Shaping a nanobody to fit a charged patch on RKP

A protein surface that mixes positive charges, negative charges and exposed hydrophobic groups is an awkward thing to bind. Covering the greasy parts is favorable, but every polar group buried along the way gives up water and needs a new partner. This site on RKP, an E3 ubiquitin-protein ligase from Arabidopsis thaliana, poses exactly that problem. Its loops carry arginines, lysines and an aspartate, while the neighboring strands display a tryptophan and a phenylalanine.

The target sequence is: KLHGDLDVSVSQREGISVVHHGVGPPIVGLEEFSICGDIRIVKPPLVLESLALFSSARANACIWKGKWMYEVALETSGIQQLGWATLACPFTDQKGVGDADDSYAFDGRRVSKWNKEAEPYGQSWVAGDVIGCCIDLNCDEIYFYRNGVSLGAAFTGIRKLGPGFGYYPAISLSQGERCELNFGAYPF

The starting binder is a nanobody (VHH) of 123 residues: QVQLQESGGGLVQAGGSLRLSCTTSGFEFVHYAFSWFRQAPGEEREFVGAISFSGGETDYADSVKGRFTISRDNAKNTFYLQMNSLKTEDTAVYYCAADRAYEYTSPSEYVFWGQGTQVTVSS

In silico complex, binder last:
Amino acid sequence: KLHGDLDVSVSQREGISVVHHGVGPPIVGLEEFSICGDIRIVKPPLVLESLALFSSARANACIWKGKWMYEVALETSGIQQLGWATLACPFTDQKGVGDADDSYAFDGRRVSKWNKEAEPYGQSWVAGDVIGCCIDLNCDEIYFYRNGVSLGAAFTGIRKLGPGFGYYPAISLSQGERCELNFGAYPF
Amino acid sequence: QVQLQESGGGLVQAGGSLRLSCTTSGFEFVHYAFSWFRQAPGEEREFVGAISFSGGETDYADSVKGRFTISRDNAKNTFYLQMNSLKTEDTAVYYCAADRAYEYTSPSEYVFWGQGTQVTVSS
């Protein structure tokens, strides 16, 4: 029989450490070799600051099945694009999470959701807010929380790219923006 | 490479009108908010007005409200400043600027700038 499902109930609430619904290290962090732009990283906790005009990064783990959530604690309130991207999603000095069709983002400075184009969504954010970034690959939905309160489904029918696809937590930051990422190392 | 280029400046009589254009290239135009600033000799650059990335929101300095209108044309990667009822105190070099955020009124928040176009309003 094929390499089957391991029934690891990595809870949807415990973050990206979903060994049986994805691929990645036991403790999830950033994929630093693929950072676009210039991000200062402080560990612990995992705090990112963009030093370039626009910077993007992915976690070093992805999922293709089940539900997963990570949190972003905002230290600044400017433009950040928080969400999910495939490995192949291009990041450039002008494009980040949500700017190509295989990535999806929430941006609380512009109160918009992004998948190639912007649409109104969510609420404005302030420094100190905690943004929950959620993906449900059983229902093909992406949704966000602000300070524990649902903002509603942002995207439905999210793109699947064929066998072996996976979505990574991914963020983009405008210059000087700072945030703390929680991929499940701390209670949500 | 990002470029912004102003055009449309010139000499105009008080009470007249002028339309400035800012043509852009080198970035994804639809993601950017755009602002106009102006600078008279010996003065700091001052905010004139801005338009959001979607075009749905605009903002203007009190000194120009009701007289100036900002618009954008995504098909031409260009945004505009329509200046009506011009006064001699509107004389300045006008600069266009771009950022992803809306409503920055401080020049220090902007990295992308045009070279400026002179507007002179004669009495």
């Amino acid at each position: 029989k094929l390499h089957g499902d391991l029934d690891v109930s990595v809870s949807q609430r415990e973050g990206i450490s979903v060994v049986h619904h994805g691929v990645g290290p036991p403790i999830v962090g950033l994929e630093e070799f693929s950072i676009c732009g210039d991000i200062r990283i402080v560990k612990p906790p995992l705090v990112l600051e963009s030093l370039a005009l626009f910077s993007s990064a992915r976690a070093n783990a992805c999922i293709w099945k089940g539900k997963w959530m990570y949190e972003v604690a905002l230290e600044t309130s400017g433009i950040q694009q928080l969400g999910w991207a495939t490995l192949a999603c291009p990041f450039t000095d002008q494009k980040g999470v949500g700017d190509a069709d295989d990535s999806y983002a929430f941006d609380g400075r512009r109160v918009s959701k992004w998948n190639k184009e912007a649409e109104p969504y969510g609420q404005s954010w302030v420094a100190g807010d905690v943004i929950g970034c959620c993906i449900d690959l059983n229902c093909d939905e992406i949704y966000f929380y602000r300070n524990g309160v649902s903002l509603g489904a942002a995207f439905t029918g999210i793109r699947k790219l064929g066998p072996g696809f996976g979505y990574y937590p991914a963020i983009s930051l405008s210059q000087g923006e700072r945030c703390e990422l929680n991929f499940g190392a701390y209670p949500f | 490479q990002v470029q912004l280029q102003e055009s449309g400046g010139g000499l105009v009589q008080a009470g007249g009108s002028l339309r400035l254009s800012c043509t852009t290239s080198g970035f994804e135009f639809v993601h950017y908010a755009f602002s106009w600033f102006r600078q008279a000799p010996g003065e700091e650059r001052e905010f004139v007005g801005a338009i959001s990335f979607s075009g749905g929101e605009t903002d203007y300095a009190d000194s120009v409200k009701g007289r100036f209108t900002i618009s954008r044309d995504n098909a031409k990667n260009t945004f505009y400043l329509q200046m009506n009822s011009l006064k001699t105190e509107d004389t300045a070099v006008y600069y266009c600027a771009a950022d992803r955020a809306y409503e920055y009124t401080s020049p220090s928040e902007y990295v992308f700038w045009g070279q400026g176009t002179q507007v002179t309003v004669s009495s």

All structures and binding outcomes here come from a prediction model's assessment of each variant, not from measurement. Residues are numbered sequentially along each chain, rather than by an antibody scheme. Each candidate makes a change to the reference, the best design so far, and is compared with it.

1. With A101Y, in the binder's CDR3 loop, predicted binding is weaker than for the starting design. The change replaces a methyl group with a large phenolic side chain. Neither version settles into a reliable position on RKP, so there are no contacts to explain the difference. The starting design remains the reference.

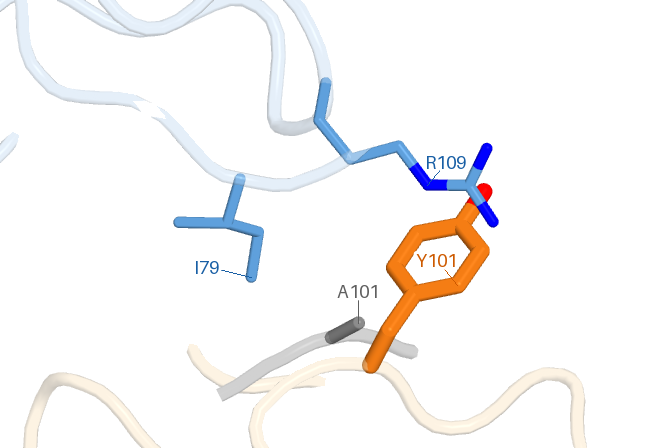
The binder's A101Y change, with the old side chain in gray, the new one in orange, and target residues I79 and R109 in blue. These views use one predicted model apiece and draw its polar contacts as dashes; the description keeps to bonds found in a majority of the models.

2. A101G removes the side chain at the same position, and this candidate is expected to be a stronger binder. The nanobody now has a well-defined placement, in which G101 only grazes the target's I79 and R110. So little contact suggests an indirect benefit: glycine may leave room for the loop to approach, or allow a backbone shape that alanine resists. A101G is carried forward into the new reference.

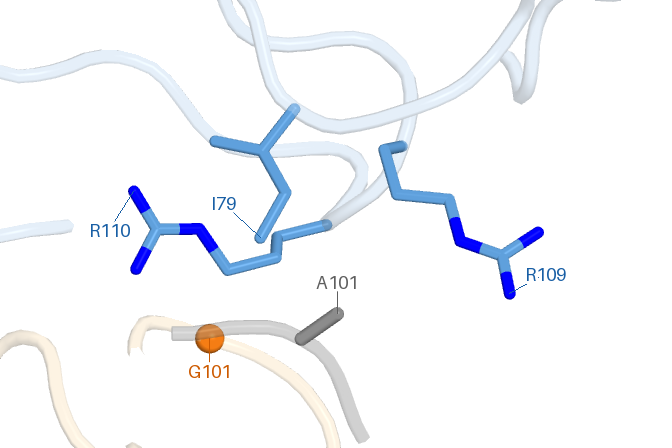
A101G on the binder, beside target residues I79, R109 and R110.

3. F53Y adds a hydroxyl to an aromatic ring in CDR2, and predicted binding is weaker. The binder's F53 rests against the target's R110 and W114. Tyrosine keeps both contacts and adds hydrogen bonds to target S112 and the backbone of R110, while binder Y102 gains one to the backbone of target I79. Over in CDR1, however, F27 loses its packing against target Q94, and E28 its packing against Q94 and K95. Those losses, or the cost of taking a hydroxyl out of water, may outweigh the new bonds. The reference keeps F53.

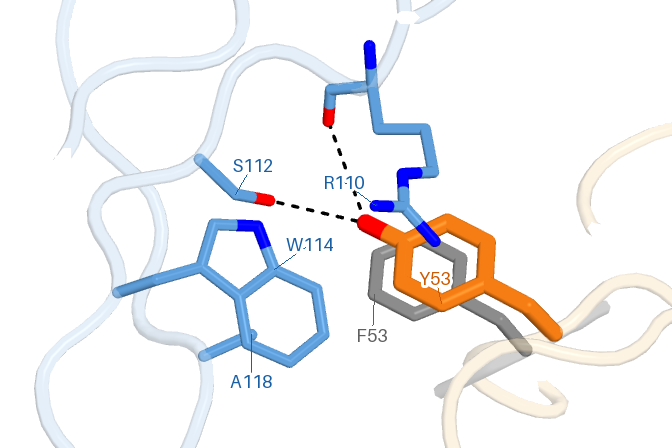
F53Y on the binder, with R110, S112, W114 and A118 of the target.

4. The F53M candidate is expected to be a much weaker binder. Methionine is hydrophobic too, but it offers a flexible chain where phenylalanine lays a flat ring against target R110 and W114, and the nanobody can no longer be placed with confidence. Arginine and tryptophan both pair well with aromatic rings, so shape probably matters here as well as greasiness. The change is dropped.

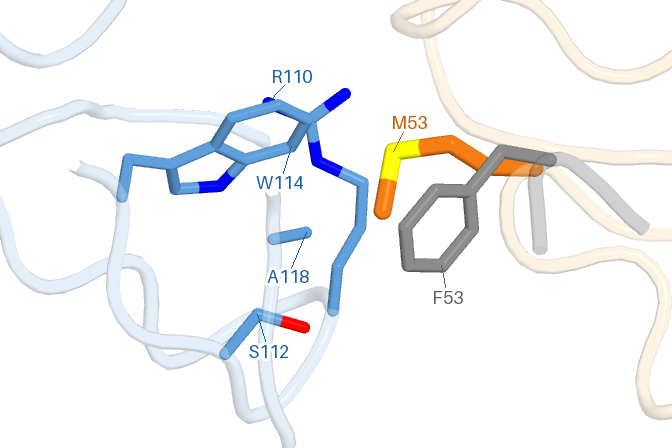
The binder's F53M change, shown with target residues R110, S112, W114 and A118.

5. Predicted binding is weaker with F112V, at the end of CDR3. In the reference, the binder's F112 makes a hydrophobic contact with the target's L53. With valine, the arrangement of the whole complex becomes uncertain. A plausible reading is that the short, branched side chain cannot reach the leucine. F112 stays.

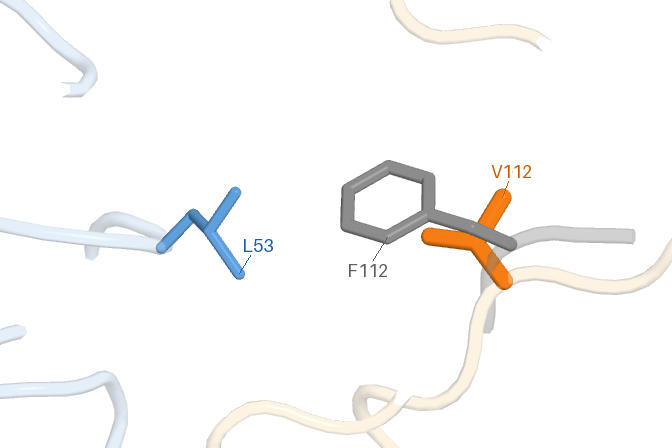
F112V on the binder, alongside L53 of the target.

6. G101S puts a small polar side chain into CDR3, and the result is expected to be a weaker binder. Glycine sits lightly against target I79 and R110, whereas the serine version has no dependable binding position. Alanine has the same difficulty, which suggests that even a small side chain crowds this spot or alters the course of the loop. The reference retains glycine.

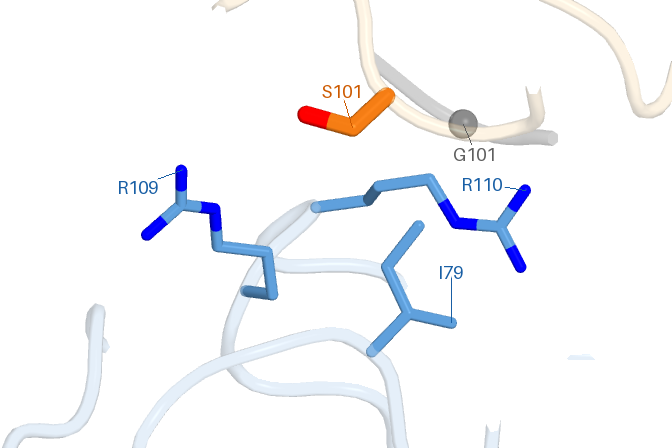
The binder's G101S change near target residues I79, R109 and R110.

7. For H31F, in CDR1, predicted binding is much weaker. The binder's H31 hydrogen-bonds to target D99 and R110, lies against D99 and W114, and also bonds to R110 through its backbone. Phenylalanine preserves a flat ring but has no nitrogens to donate or accept hydrogen bonds, and no trustworthy complex emerges with it. This charged part of the site appears to need a polar partner, so H31 is kept.

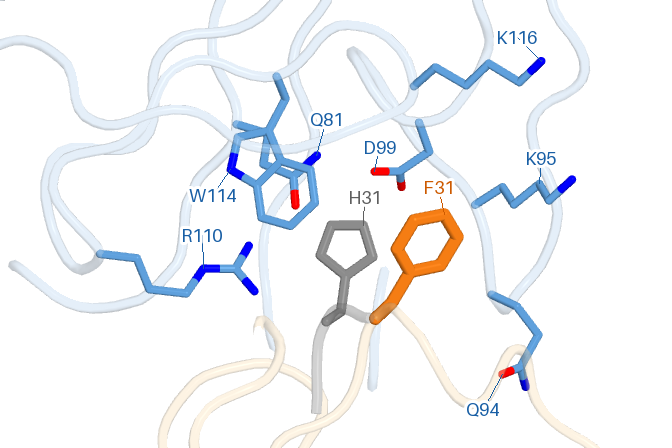
H31F on the binder, among target residues including D99, R110 and W114.

8. F53W enlarges the CDR2 ring, and this candidate is expected to be a much stronger binder. Tryptophan keeps phenylalanine's contacts with target R110 and W114 and extends to A118. Elsewhere, binder Y32 gains packing against target Q94 as binder F27 loses it, and Y102 in CDR3 gains a hydrogen bond to the backbone of target I79. That bond also appears with F53Y, so it is unlikely to explain the gain alone. A broad aromatic face that covers more of the patch is the reading that best fits all the residues tried here. The reference becomes F53W/A101G.

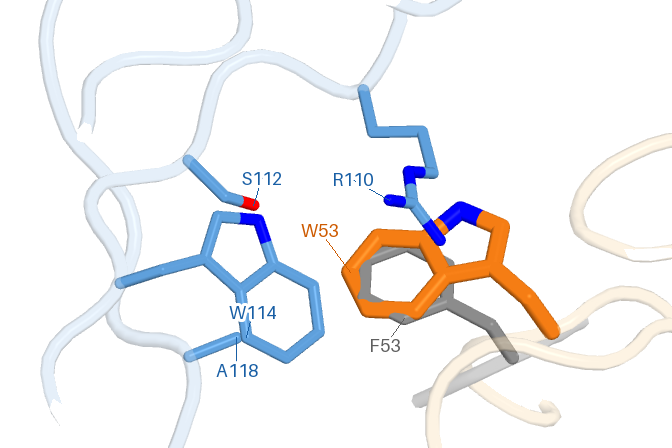
The binder's F53W change beside R110, S112, W114 and A118 of the target.

9. F112V, now made in the reference that carries W53, gives much weaker predicted binding. This time the modelled complex is clear enough to inspect. Valine loses phenylalanine's contact with target L53 and finds no consistent replacement. Binder Y110 picks up a contact with target Q175, but binder R100 loses its salt bridge to target D99 and its hydrogen bonds to Q81 and the backbone of Q94. F112 may therefore help hold CDR3 in position, in addition to covering a leucine. It stays in the reference.

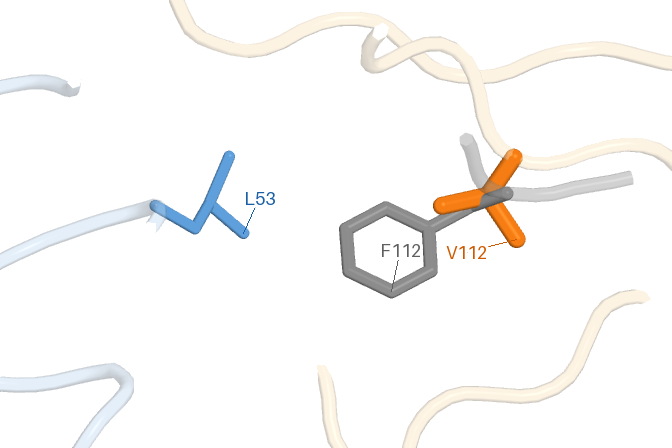
Another view of the binder's F112V change, with target residue L53.

10. With G101Y, the nanobody is expected to be a much weaker binder. Locally, tyrosine does far more than glycine: it presses against target G78, I79 and R109 and hydrogen-bonds to E177 and the backbone of I79. In CDR1, though, E28 loses its backbone hydrogen bond to target Q94, and both E28 and Y32 stop packing against that residue, although F27 regains contact with it. The bulky ring seems to win its own contacts by shifting the rest of the binder. Glycine is retained.

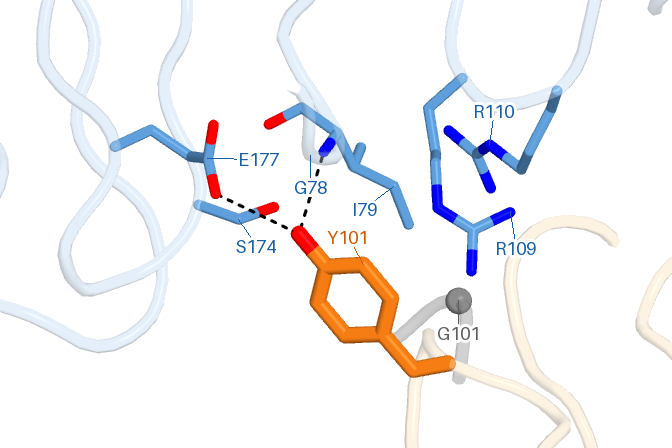
G101Y on the binder, with target residues including G78, I79, R109 and E177.

11. E28D shortens an acidic side chain in CDR1, and predicted binding is stronger. Like glutamate, aspartate forms a salt bridge with target K95, lies against Q94 and K95, and hydrogen-bonds to Q94 through its backbone. The only new feature is its closeness to the target's negatively charged D99, which would ordinarily be unfavorable. The contacts do not explain the gain, though a shorter side chain may give up less freedom on binding. E28D joins the reference.

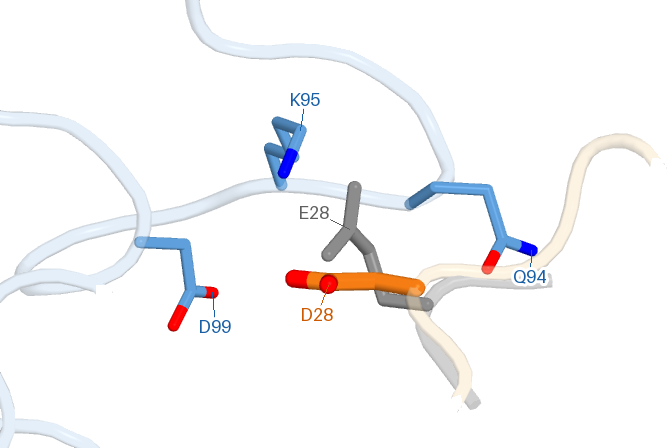
The binder's E28D change next to target residues Q94, K95 and D99.

12. Predicted binding is much weaker for Y32P, also in CDR1. The binder's Y32 both hydrogen-bonds to target Q94 and rests against it, while the proline version has no reliable placement on RKP. Proline removes the aromatic ring and its hydroxyl, and it also restricts the backbone. Lost contacts, a distorted loop or both could be responsible. The change is not kept.

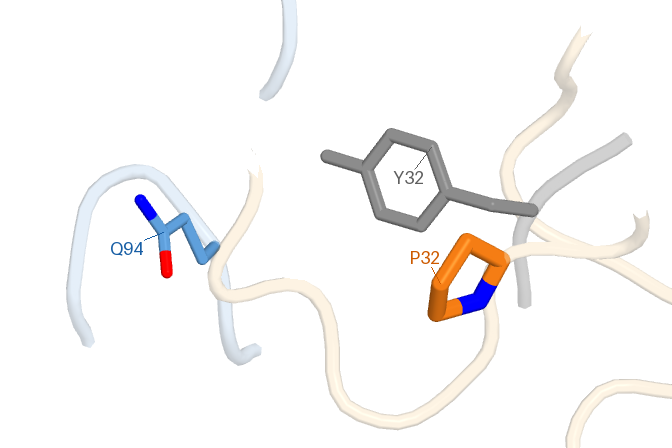
Y32P on the binder, shown with Q94 of the target.

13. V30L lengthens a hydrophobic side chain in CDR1 and leaves predicted binding about the same. Valine only brushes target W114 and K116. Leucine instead lies against target E117, while binder D28 loses its packing against target K95. These small shifts may cancel, or the position may simply contribute little. With no clear advantage to leucine, the reference keeps V30.

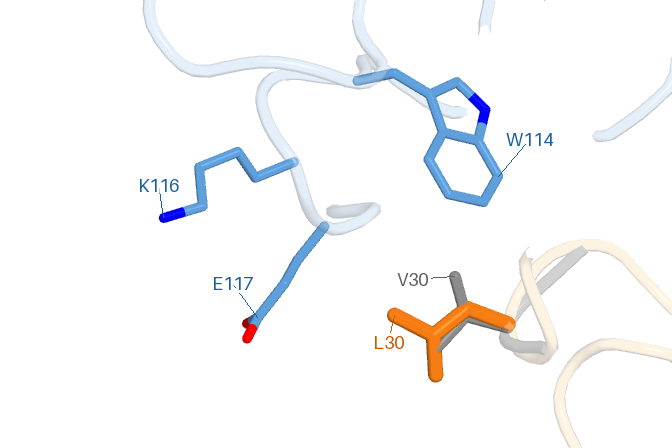
The binder's V30L change near target residues W114, K116 and E117.

14. R100M removes a positive charge from CDR3, and the candidate is expected to be a much weaker binder. Arginine lies against target F54, forms a salt bridge with D99, and hydrogen-bonds to Q81 and the backbone of Q94. Methionine keeps only the F54 contact. New contacts appear elsewhere, including hydrogen bonds from the backbone of binder G26 to target Q94 and from binder Y102 to target R109, but the binder's D28 and H31 each lose packing contacts. Arginine's polar network apparently more than repays the cost of sitting near the target's positively charged R110. R100 stays.

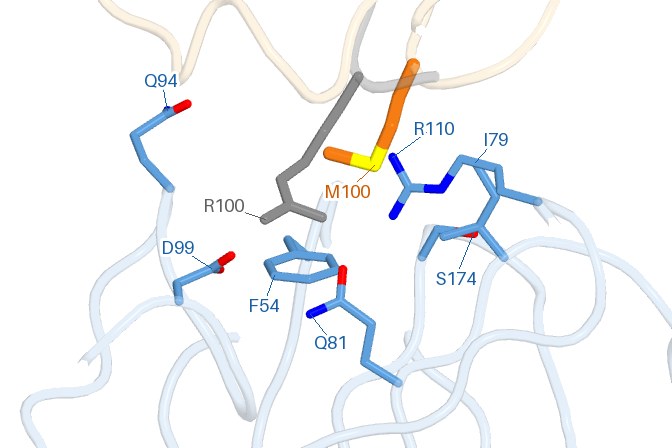
R100M on the binder, among target residues including F54, Q81, Q94, D99 and R110.

The best design overall is E28D/F53W/A101G. It has a confidently modelled interface and is expected to be a much stronger binder than the starting nanobody.

Its sequence is: QVQLQESGGGLVQAGGSLRLSCTTSGFDFVHYAFSWFRQAPGEEREFVGAISWSGGETDYADSVKGRFTISRDNAKNTFYLQMNSLKTEDTAVYYCAADRGYEYTSPSEYVFWGQGTQVTVSS

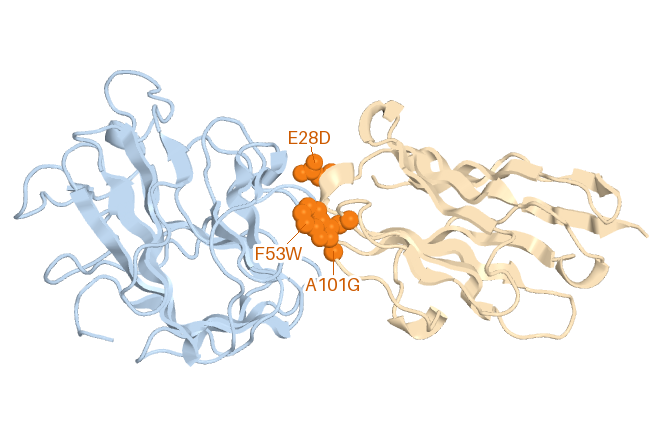
The whole final complex, with the target in pale blue, the binder in pale orange, and the side chains that differ from the start as orange spheres.

The predictions favor a binder that answers the polar part of this site with matching polar groups. The binder's R100 engages target Q81, Q94 and D99, and its H31 links target D99 and R110. Binder Y32 holds target Q94, and an acid at binder position 28, preferably aspartate, pairs with target K95.

Around that network, the predictions favor large rings on the hydrophobic patches. Tryptophan at binder position 53 covers target R110, W114 and A118, and phenylalanine at binder position 112 covers target L53. The binder's V111 also meets that leucine, its V2 meets target Q94, and its Y102 meets target I79 and R109, though no candidate tests these positions. Binder position 101 does best with no side chain at all, while position 30 accepts valine or leucine.

The changes to avoid, by the same predictions, are nonpolar replacements for the binder's H31 or R100, proline at 32, loss of the ring at 53 or 112, and added bulk at 101. Extra hydrogen bonds are not enough to justify a change: tyrosine adds them at both 53 and 101, yet CDR1 loses contacts and predicted binding is weaker.